The starting design was a 119-residue nanobody, modeled against the hydrogenase maturation nickel metallochaperone HypA from Pseudomonadota. Every structure here is a computed model of the two proteins together, and every binding outcome is a prediction drawn from such models.

Target sequence: MHEQHLMQDVMRQIESVASREQAGEILRVRVWLGALSHFSAASFTEHFRRLAAGSCMQNASLELTKSEDIHHPDAQGVIIESIDVSPPVAGREDTKMTCSRSREC

Starting nanobody: QVQLQESGGGLVQAGGSLRLSCAASGITLSSYAAAWYRQTPGKQRERIAIIGRFGATNYVDSVKGRFTISRDDAKNTMYLQMNSLIPEDTAVYYCNLYRYSNDGNEDFWGRGTQVTVSS

Structure prediction before any mutation:
Amino acid sequence: MHEQHLMQDVMRQIESVASREQAGEILRVRVWLGALSHFSAASFTEHFRRLAAGSCMQNASLELTKSEDIHHPDAQGVIIESIDVSPPVAGREDTKMTCSRSREC
Amino acid sequence: QVQLQESGGGLVQAGGSLRLSCAASGITLSSYAAAWYRQTPGKQRERIAIIGRFGATNYVDSVKGRFTISRDDAKNTMYLQMNSLIPEDTAVYYCNLYRYSNDGNEDFWGRGTQVTVSS
Repeated sequence: MHEQHLMQDVMRQIESVASREQAGEILRVRVWLGALSHFSAASFTEHFRRLAAGSCMQNASLELTKSEDIHHPDAQGVIIESIDVSPPVAGREDTKMTCSRSREC
Repeated sequence: QVQLQESGGGLVQAGGSLRLSCAASGITLSSYAAAWYRQTPGKQRERIAIIGRFGATNYVDSVKGRFTISRDDAKNTMYLQMNSLIPEDTAVYYCNLYRYSNDGNEDFWGRGTQVTVSS
């Protein structure tokens, strides 16, 4: 399913940030939803919460923006705008990470 | 009862390759992040590669481009492909599975396998 593929990509991108920063947990994820992505804010939230269970994303706050611009170059996809992380449980290191595009993180 | 079984270690000439395997039993690998660590005498154990539940990978700089972590959740096994080995890669290699929880992390370790790279 296209929605499952997009969600897996989103979750993988967040994981990449967490492992690179050695984060203990994800605090906040901001996501832009393309007009043609087939996600509503509600449906994206439902999928995210189901997949995040048992992971470092389990308690993350989720901030979503749904675009109405069907002509946007990324209208069919989603964009992670930023990810806020905490330091590892064994250490103390506050880290904030902003990704302009998921593939560059 | 959780058990992690490493295999594939041994002696290899510099420039050679090895493939380490870590077979899991008593748990479902797909529920865990998986990692490889290594330790040399007198030094702290170092995480060298990690692969998340959703396939994200990360490596320390000293192994980037030479080592590749992978997982096969259907076989409940993870791997480390080690290419272009150098004597500095000589260490005991450990597989590790972990899962985050607010009540405490689940953290499982293998017994380790020796890798020795001769010059």

Residues are numbered sequentially along each chain, not by an antibody scheme. The nanobody's CDR2 sat against a helical face of the target. Its F54 lay among target M11, R12, E15, L51 and M57, its A56 touched R12, E15 and S16, and the backbone of residues 53 to 56 hydrogen-bonded to E15. Binder R53 and framework R47 bonded to the backbones of target A53 and S19, respectively. CDR3 met a neighboring target loop, with R99 against G54, Y100 against S55 and C56, and N102 bonded to N59.

Each round altered the template, meaning the best design so far, and was compared with it.

## Round 1: F54L/R99F

With F54L in CDR2 and R99F in CDR3, predicted affinity decreased. The variant could not be placed reliably, so its contacts are unknown. It had exchanged the ring beside target M11, L51 and M57 for a smaller side chain, and the charged residue beside target G54 for a hydrophobic one. Either could have mattered.

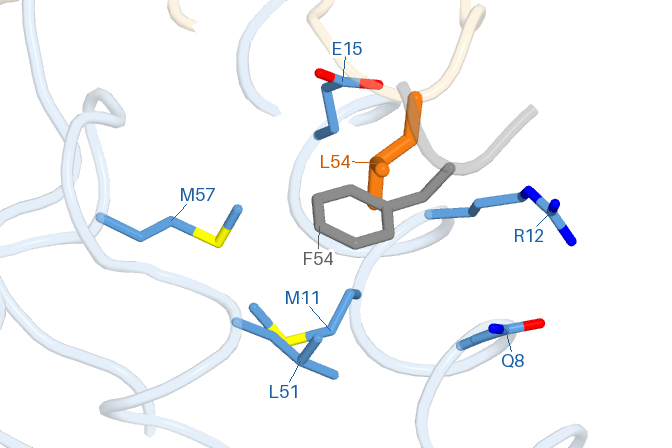
F54L near target M11, L51 and M57, with the old side chain gray, the new one orange and target residues blue. Only one of the repeated predictions is pictured each time, with dashes for its possible hydrogen bonds; the text goes by what most predictions agree on, which may be fewer bonds.

## Round 2: F54L

F54L alone was predicted to bind more weakly than the template. Again no dependable pose emerged, so this substitution was enough to cause a loss. Leucine is hydrophobic too, which suggests that the site depended on the size or flat shape of phenylalanine as well.

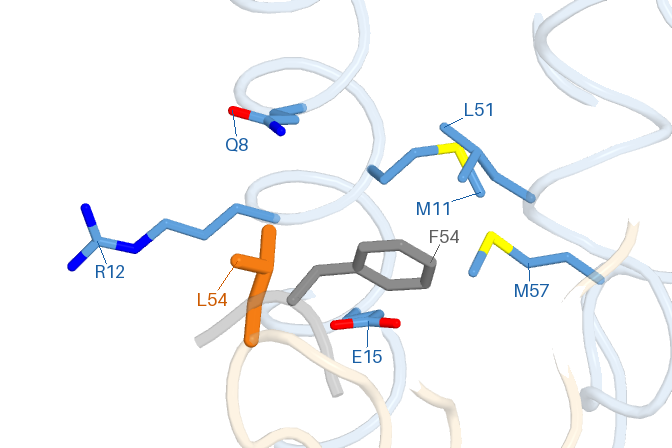
F54L with target M11, R12, E15, L51 and M57.

## Round 3: Y98R

Y98R, in CDR3, gave a much higher predicted affinity and became the template. Neither residue at this position touched the target consistently, so direct contacts do not explain the gain.

The pose shifted, however. Binder Y100 now hydrogen-bonded to the backbone of target G24 and made a backbone-to-backbone bond with target G54, while binder F54 also reached target S55. The arginine may have acted indirectly, by changing how CDR3 sat.

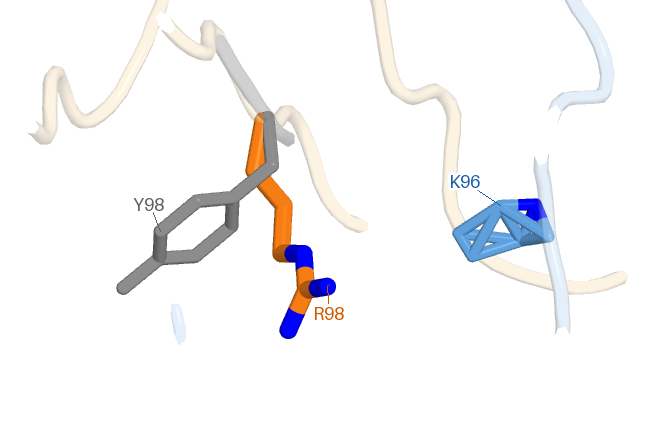
Y98R and target K96, with the old binder laid onto the new pose.

## Round 4: F54T/Y100F

Predicted affinity fell sharply with F54T/Y100F, and the model settled on no clear arrangement. Threonine offered far less surface to the target's methionines and leucine. Phenylalanine at 100 kept the ring but lacked the hydroxyl that presumably bonded to target G24. This pair could not separate the two effects.

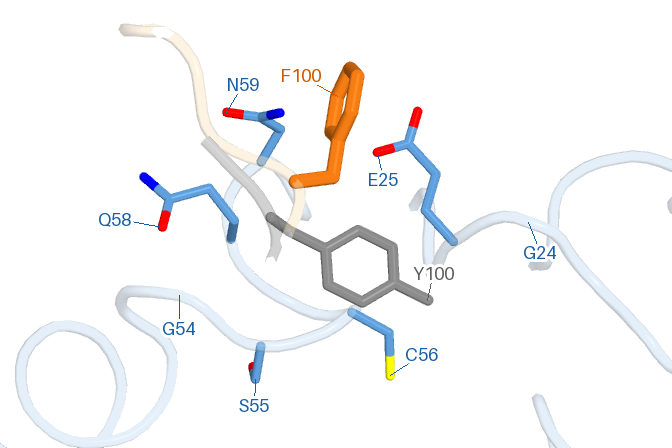
Y100F near target G24, G54, S55 and C56, with the variant laid onto the earlier design's pose.

## Round 5: A56G/S101D

The A56G/S101D variant was far inferior by the score. In a shifted pose, binder G56 kept the backbone bond to target E15 but lost the alanine's contact with E15 and S16. Binder S101 had only grazed target Q58 and N59, and D101 found no lasting partner. Removing the methyl group may have cost packing and loosened CDR2, though the aspartate could also have contributed.

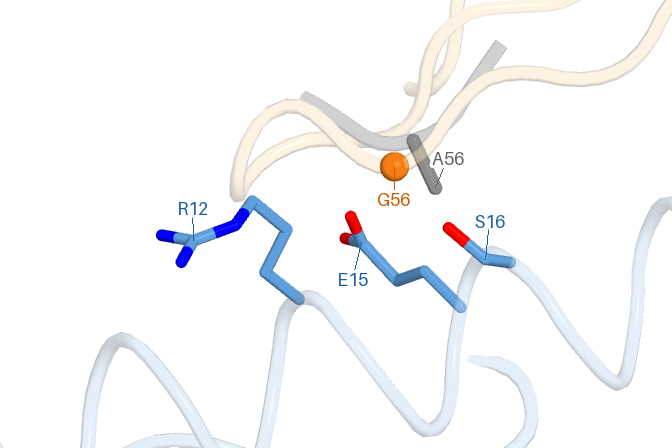
A56G beside target R12, E15 and S16.

## Round 6: F54T

On its own, F54T was predicted to bind much more weakly. No trustworthy pose was found. A large loss like that of round 4 therefore did not require Y100F. A short, polar side chain probably could not span the patch from target M11 to L51 and M57 as the ring had.

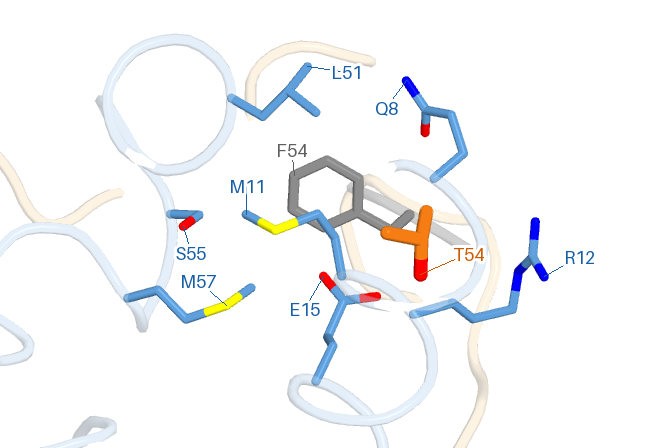
F54T among target M11, E15, L51 and M57, with the variant laid onto the earlier design's pose.

## Round 7: F54Y/A56V

For F54Y/A56V, both in CDR2, predicted affinity was much lower, and the binder's placement was uncertain. Both substitutions added bulk where the loop already met the target helix. Tyrosine's hydroxyl may have lacked room or a partner near target L51 and M57, or valine may have crowded target E15 and S16.

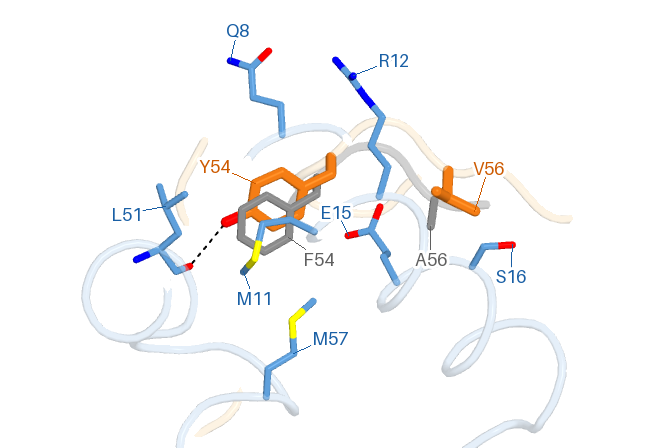
F54Y and A56V with target M11, E15, S16, L51 and M57.

## Round 8: G52S/F54I

G52S/F54I brought a large decrease in predicted affinity and left no credible pose to inspect. Binder G52 had just brushed target E15, so a side chain there might have disturbed the backbone bonds nearby. Isoleucine, like leucine, replaced a flat ring with a smaller branched group. Neither change was isolated.

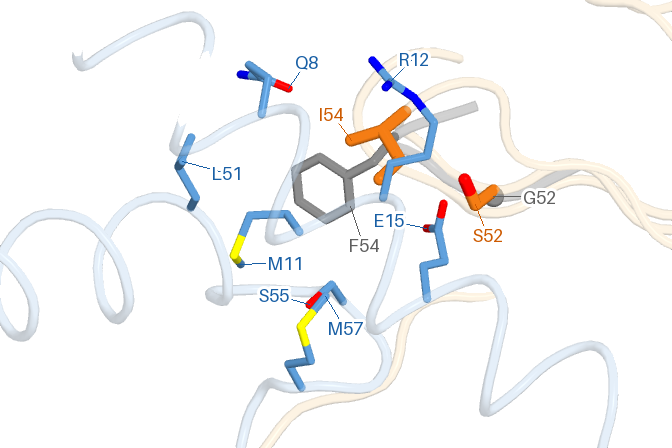
F54I and G52S near target M11, E15, L51 and M57, with the variant laid onto the earlier design's pose.

## Round 9: G55A/Y100L

The binder carrying G55A/Y100L was predicted to bind far more weakly. Its position on the target was unresolved. In the template, binder G55 bonded to target E15 through its backbone, perhaps in a turn that alanine would strain. Leucine at 100, meanwhile, had neither tyrosine's hydroxyl nor its broad ring to offer the target loop.

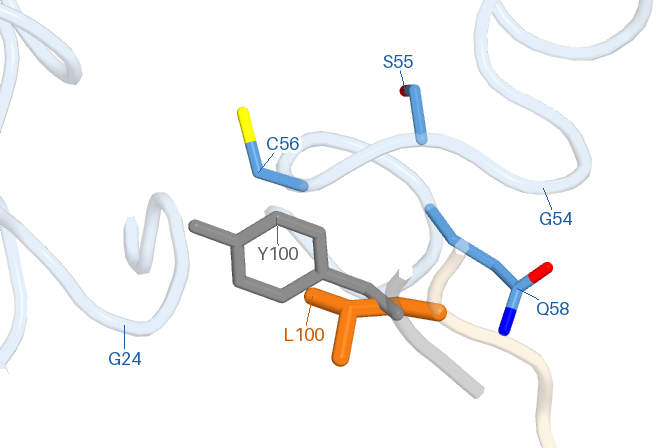
Y100L beside target G24, G54, S55, C56 and Q58.

## Round 10: A56V/Y100V

Predicted affinity was lower with A56V/Y100V. The pose shifted, and binder V56 kept its backbone bond to target E15 while touching R12, E15 and S16. Binder N58 traded its packing against target S19 for a hydrogen bond. V100 retained its contacts with target G54 but lost G24, S55 and C56.

The missing tyrosine contacts are the likelier cause. Because valine could be accommodated at 56, suspicion for round 7 also leans toward F54Y.

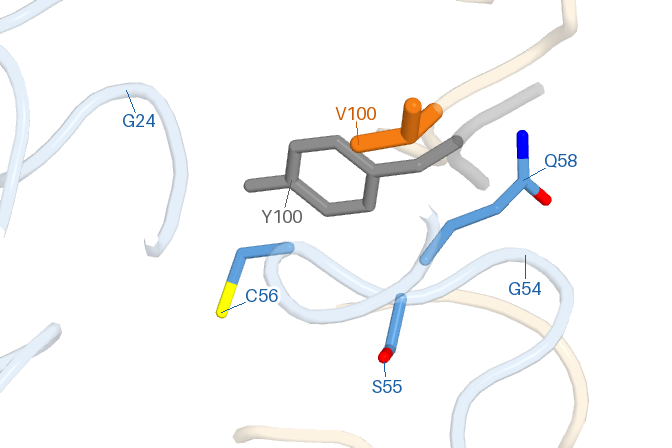
Y100V with target G24, G54, S55, C56 and Q58.

## Round 11: S101D/N105R

S101D/N105R increased predicted affinity, and both CDR3 substitutions were carried forward. Binder N105 had made no regular contact, whereas R105 lay against target E93 and formed a salt bridge with it. D101 turned a glancing contact into a backbone hydrogen bond with target N59.

The new charge pair is a plausible source of the gain, but the credit cannot be divided. Aspartate was evidently tolerable here, which hints that A56G drove the loss in round 5.

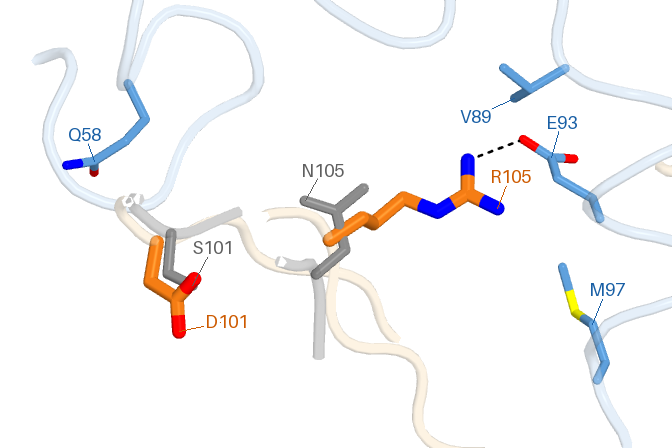
N105R and S101D with target Q58, V89, E93 and M97.

## Round 12: R53K/R105P

The combination R53K/R105P was far superior by the score and became the new template. Binder K53 kept the bonds to target E15 and A53, giving up only a contact with S55. P105 surrendered the E93 salt bridge, but nestled against target V89 and G91 and made a backbone-to-backbone bond with R92.

As the pose shifted, binder R98 bonded to the backbone of target V89, D101 formed a salt bridge with R92, and E106 settled against R92. Proline restricts the backbone and may have held CDR3 in a shape matching this target loop, although a contribution from lysine cannot be excluded.

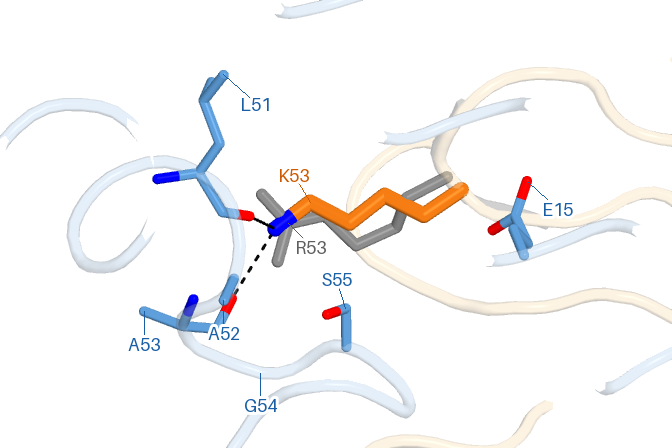
R53K near target E15, L51, A53, G54 and S55.

## Round 13: F54S/A56K

With F54S/A56K, predicted affinity dropped steeply. The binder adopted a different pose, in which S54 bonded to target D74 and K56 touched target P73. Neither position retained its contacts with the helical face. Losing the ring and adding a long cation near target R12 probably made the original site unfavorable.

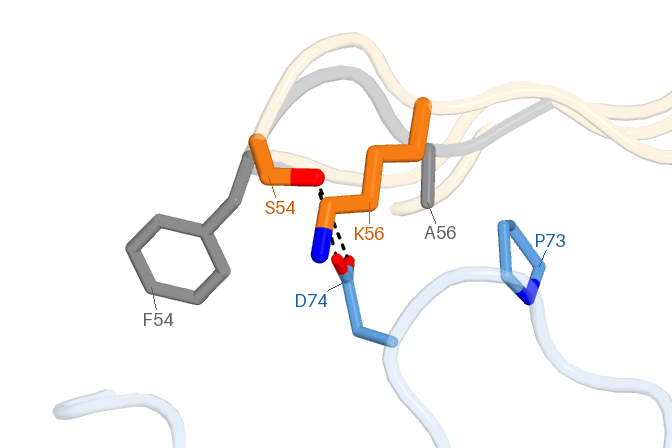
F54S and A56K with target P73 and D74, with the old binder laid onto the new pose.

## Round 14: D101G/P105N

D101G/P105N was predicted to bind much more weakly than the template. Binder G101 kept the backbone bond to target N59 but could not form the R92 salt bridge, and N105 had no persistent contact. Binder R98, Y100 and D103 also lost contacts with target V89, Q58 and R92, respectively. Such widespread losses suggest that a more flexible CDR3 had peeled away from the target loop.

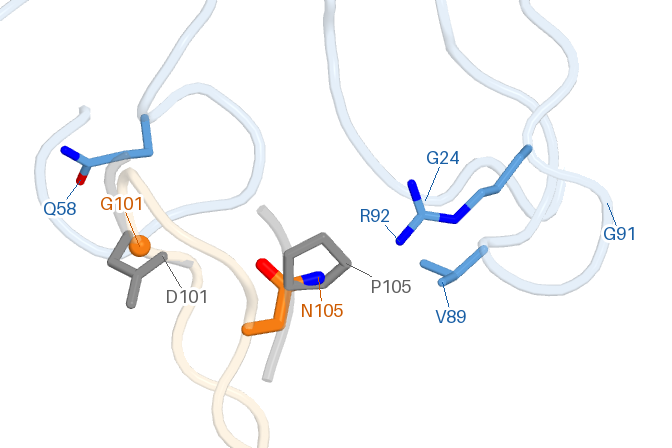
D101G and P105N with target Q58, V89, G91 and R92.

## Round 15: K53R/D101S

Restoring two starting residues through K53R/D101S lowered predicted affinity. Binder R53 regained its contact with target S55, while S101 kept the N59 bond but lost the R92 salt bridge. The R98–V89 and D103–R92 bonds between binder and target disappeared, as did the packing of P105 against V89.

Since the losses lay in CDR3 even with proline present, D101 may have helped fasten that loop. The effect of K53R was not isolated.

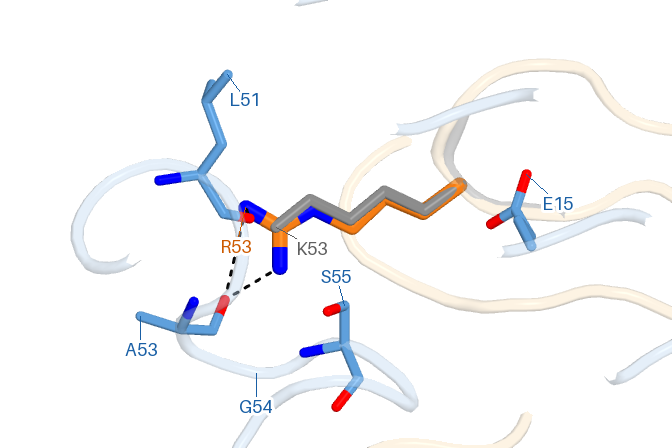
K53R beside target E15, L51, A53, G54 and S55.

## Round 16: F54E/N58Q

F54E/N58Q proved far inferior by the score, and the complex could not be modeled with certainty. Glutamate put a negative charge where the ring had met hydrophobic residues, close to the target's own E15, a likely double penalty. Any effect of lengthening binder N58, which had rested on target S19, could not be distinguished.

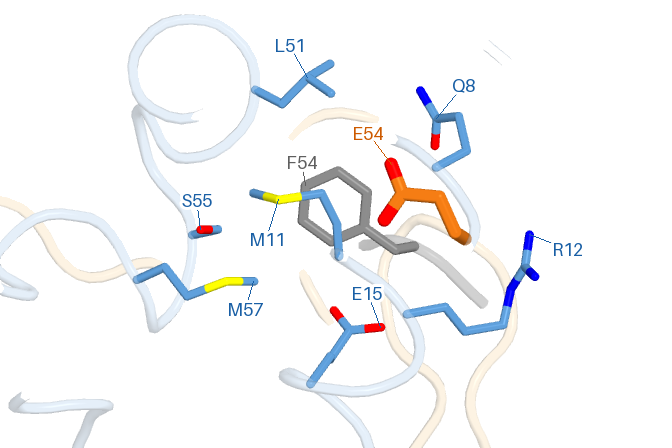
F54E among target M11, R12, E15, L51 and M57, with the variant laid onto the earlier design's pose.

## Round 17: G52P/D107Y

Predicted affinity decreased greatly with G52P/D107Y. The model gave no convincing placement. Proline at 52 may have distorted CDR2 beside target E15. Binder D107 had hydrogen-bonded to the backbones of target G91 and R92, and a bulky tyrosine might not have fitted that close arrangement.

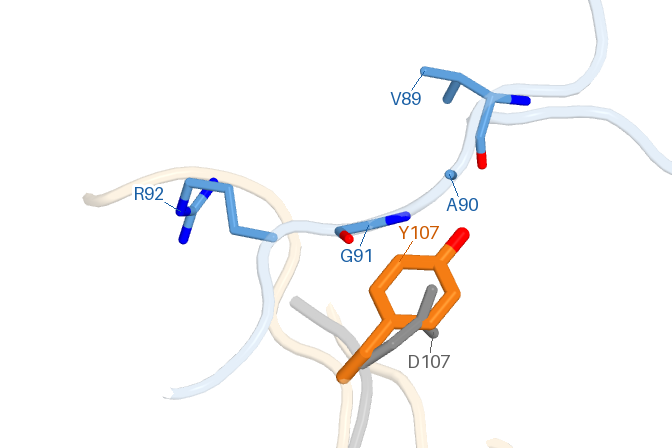
D107Y near target V89, A90, G91 and R92, with the variant laid onto the earlier design's pose.

## The resulting design

The best design came from round 12 and differed from the start by R53K/Y98R/S101D/N105P. Its predicted affinity was much higher than the starting design's, and its interface was modeled with confidence.

Final nanobody: QVQLQESGGGLVQAGGSLRLSCAASGITLSSYAAAWYRQTPGKQRERIAIIGKFGATNYVDSVKGRFTISRDDAKNTMYLQMNSLIPEDTAVYYCNLRRYDNDGPEDFWGRGTQVTVSS

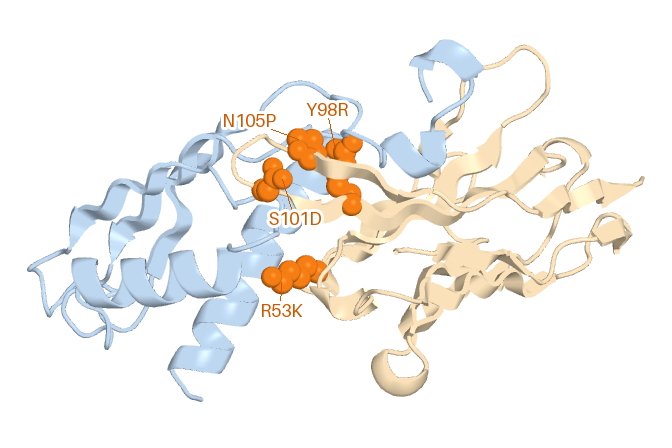
The whole final complex, with the target pale blue, the binder pale orange and side chains that differ from the start as orange spheres.

## What the predictions favor

On the target's helical face, the predictions favor phenylalanine at binder position 54, against M11, L51 and M57, with the CDR2 backbone bonded to E15. Every variant that replaced this ring fared worse, though only leucine and threonine were tested alone. The best design kept glycine at 52 and 55 and alanine at 56, with lysine at 53 reaching the backbone of target A53. Evidence for those positions came only from paired substitutions.

In CDR3, the predictions favor arginine at 98, the one gain traced to a single substitution, and tyrosine at 100, lying along target G54 to C56 and bonding to G24. They also favor a loop that follows target V89 to E93, with aspartate at 101 pairing with R92 and proline at 105 against V89 and G91. Backbone bonds from binder D103, G104, P105 and D107 to R92 supported that arrangement, as did a bond from framework W109 to E93.

The changes to avoid, by these predictions, are replacing binder F54, shrinking Y100, crowding or loosening the CDR2 turn, and removing the CDR3 residues that held the loop around target R92.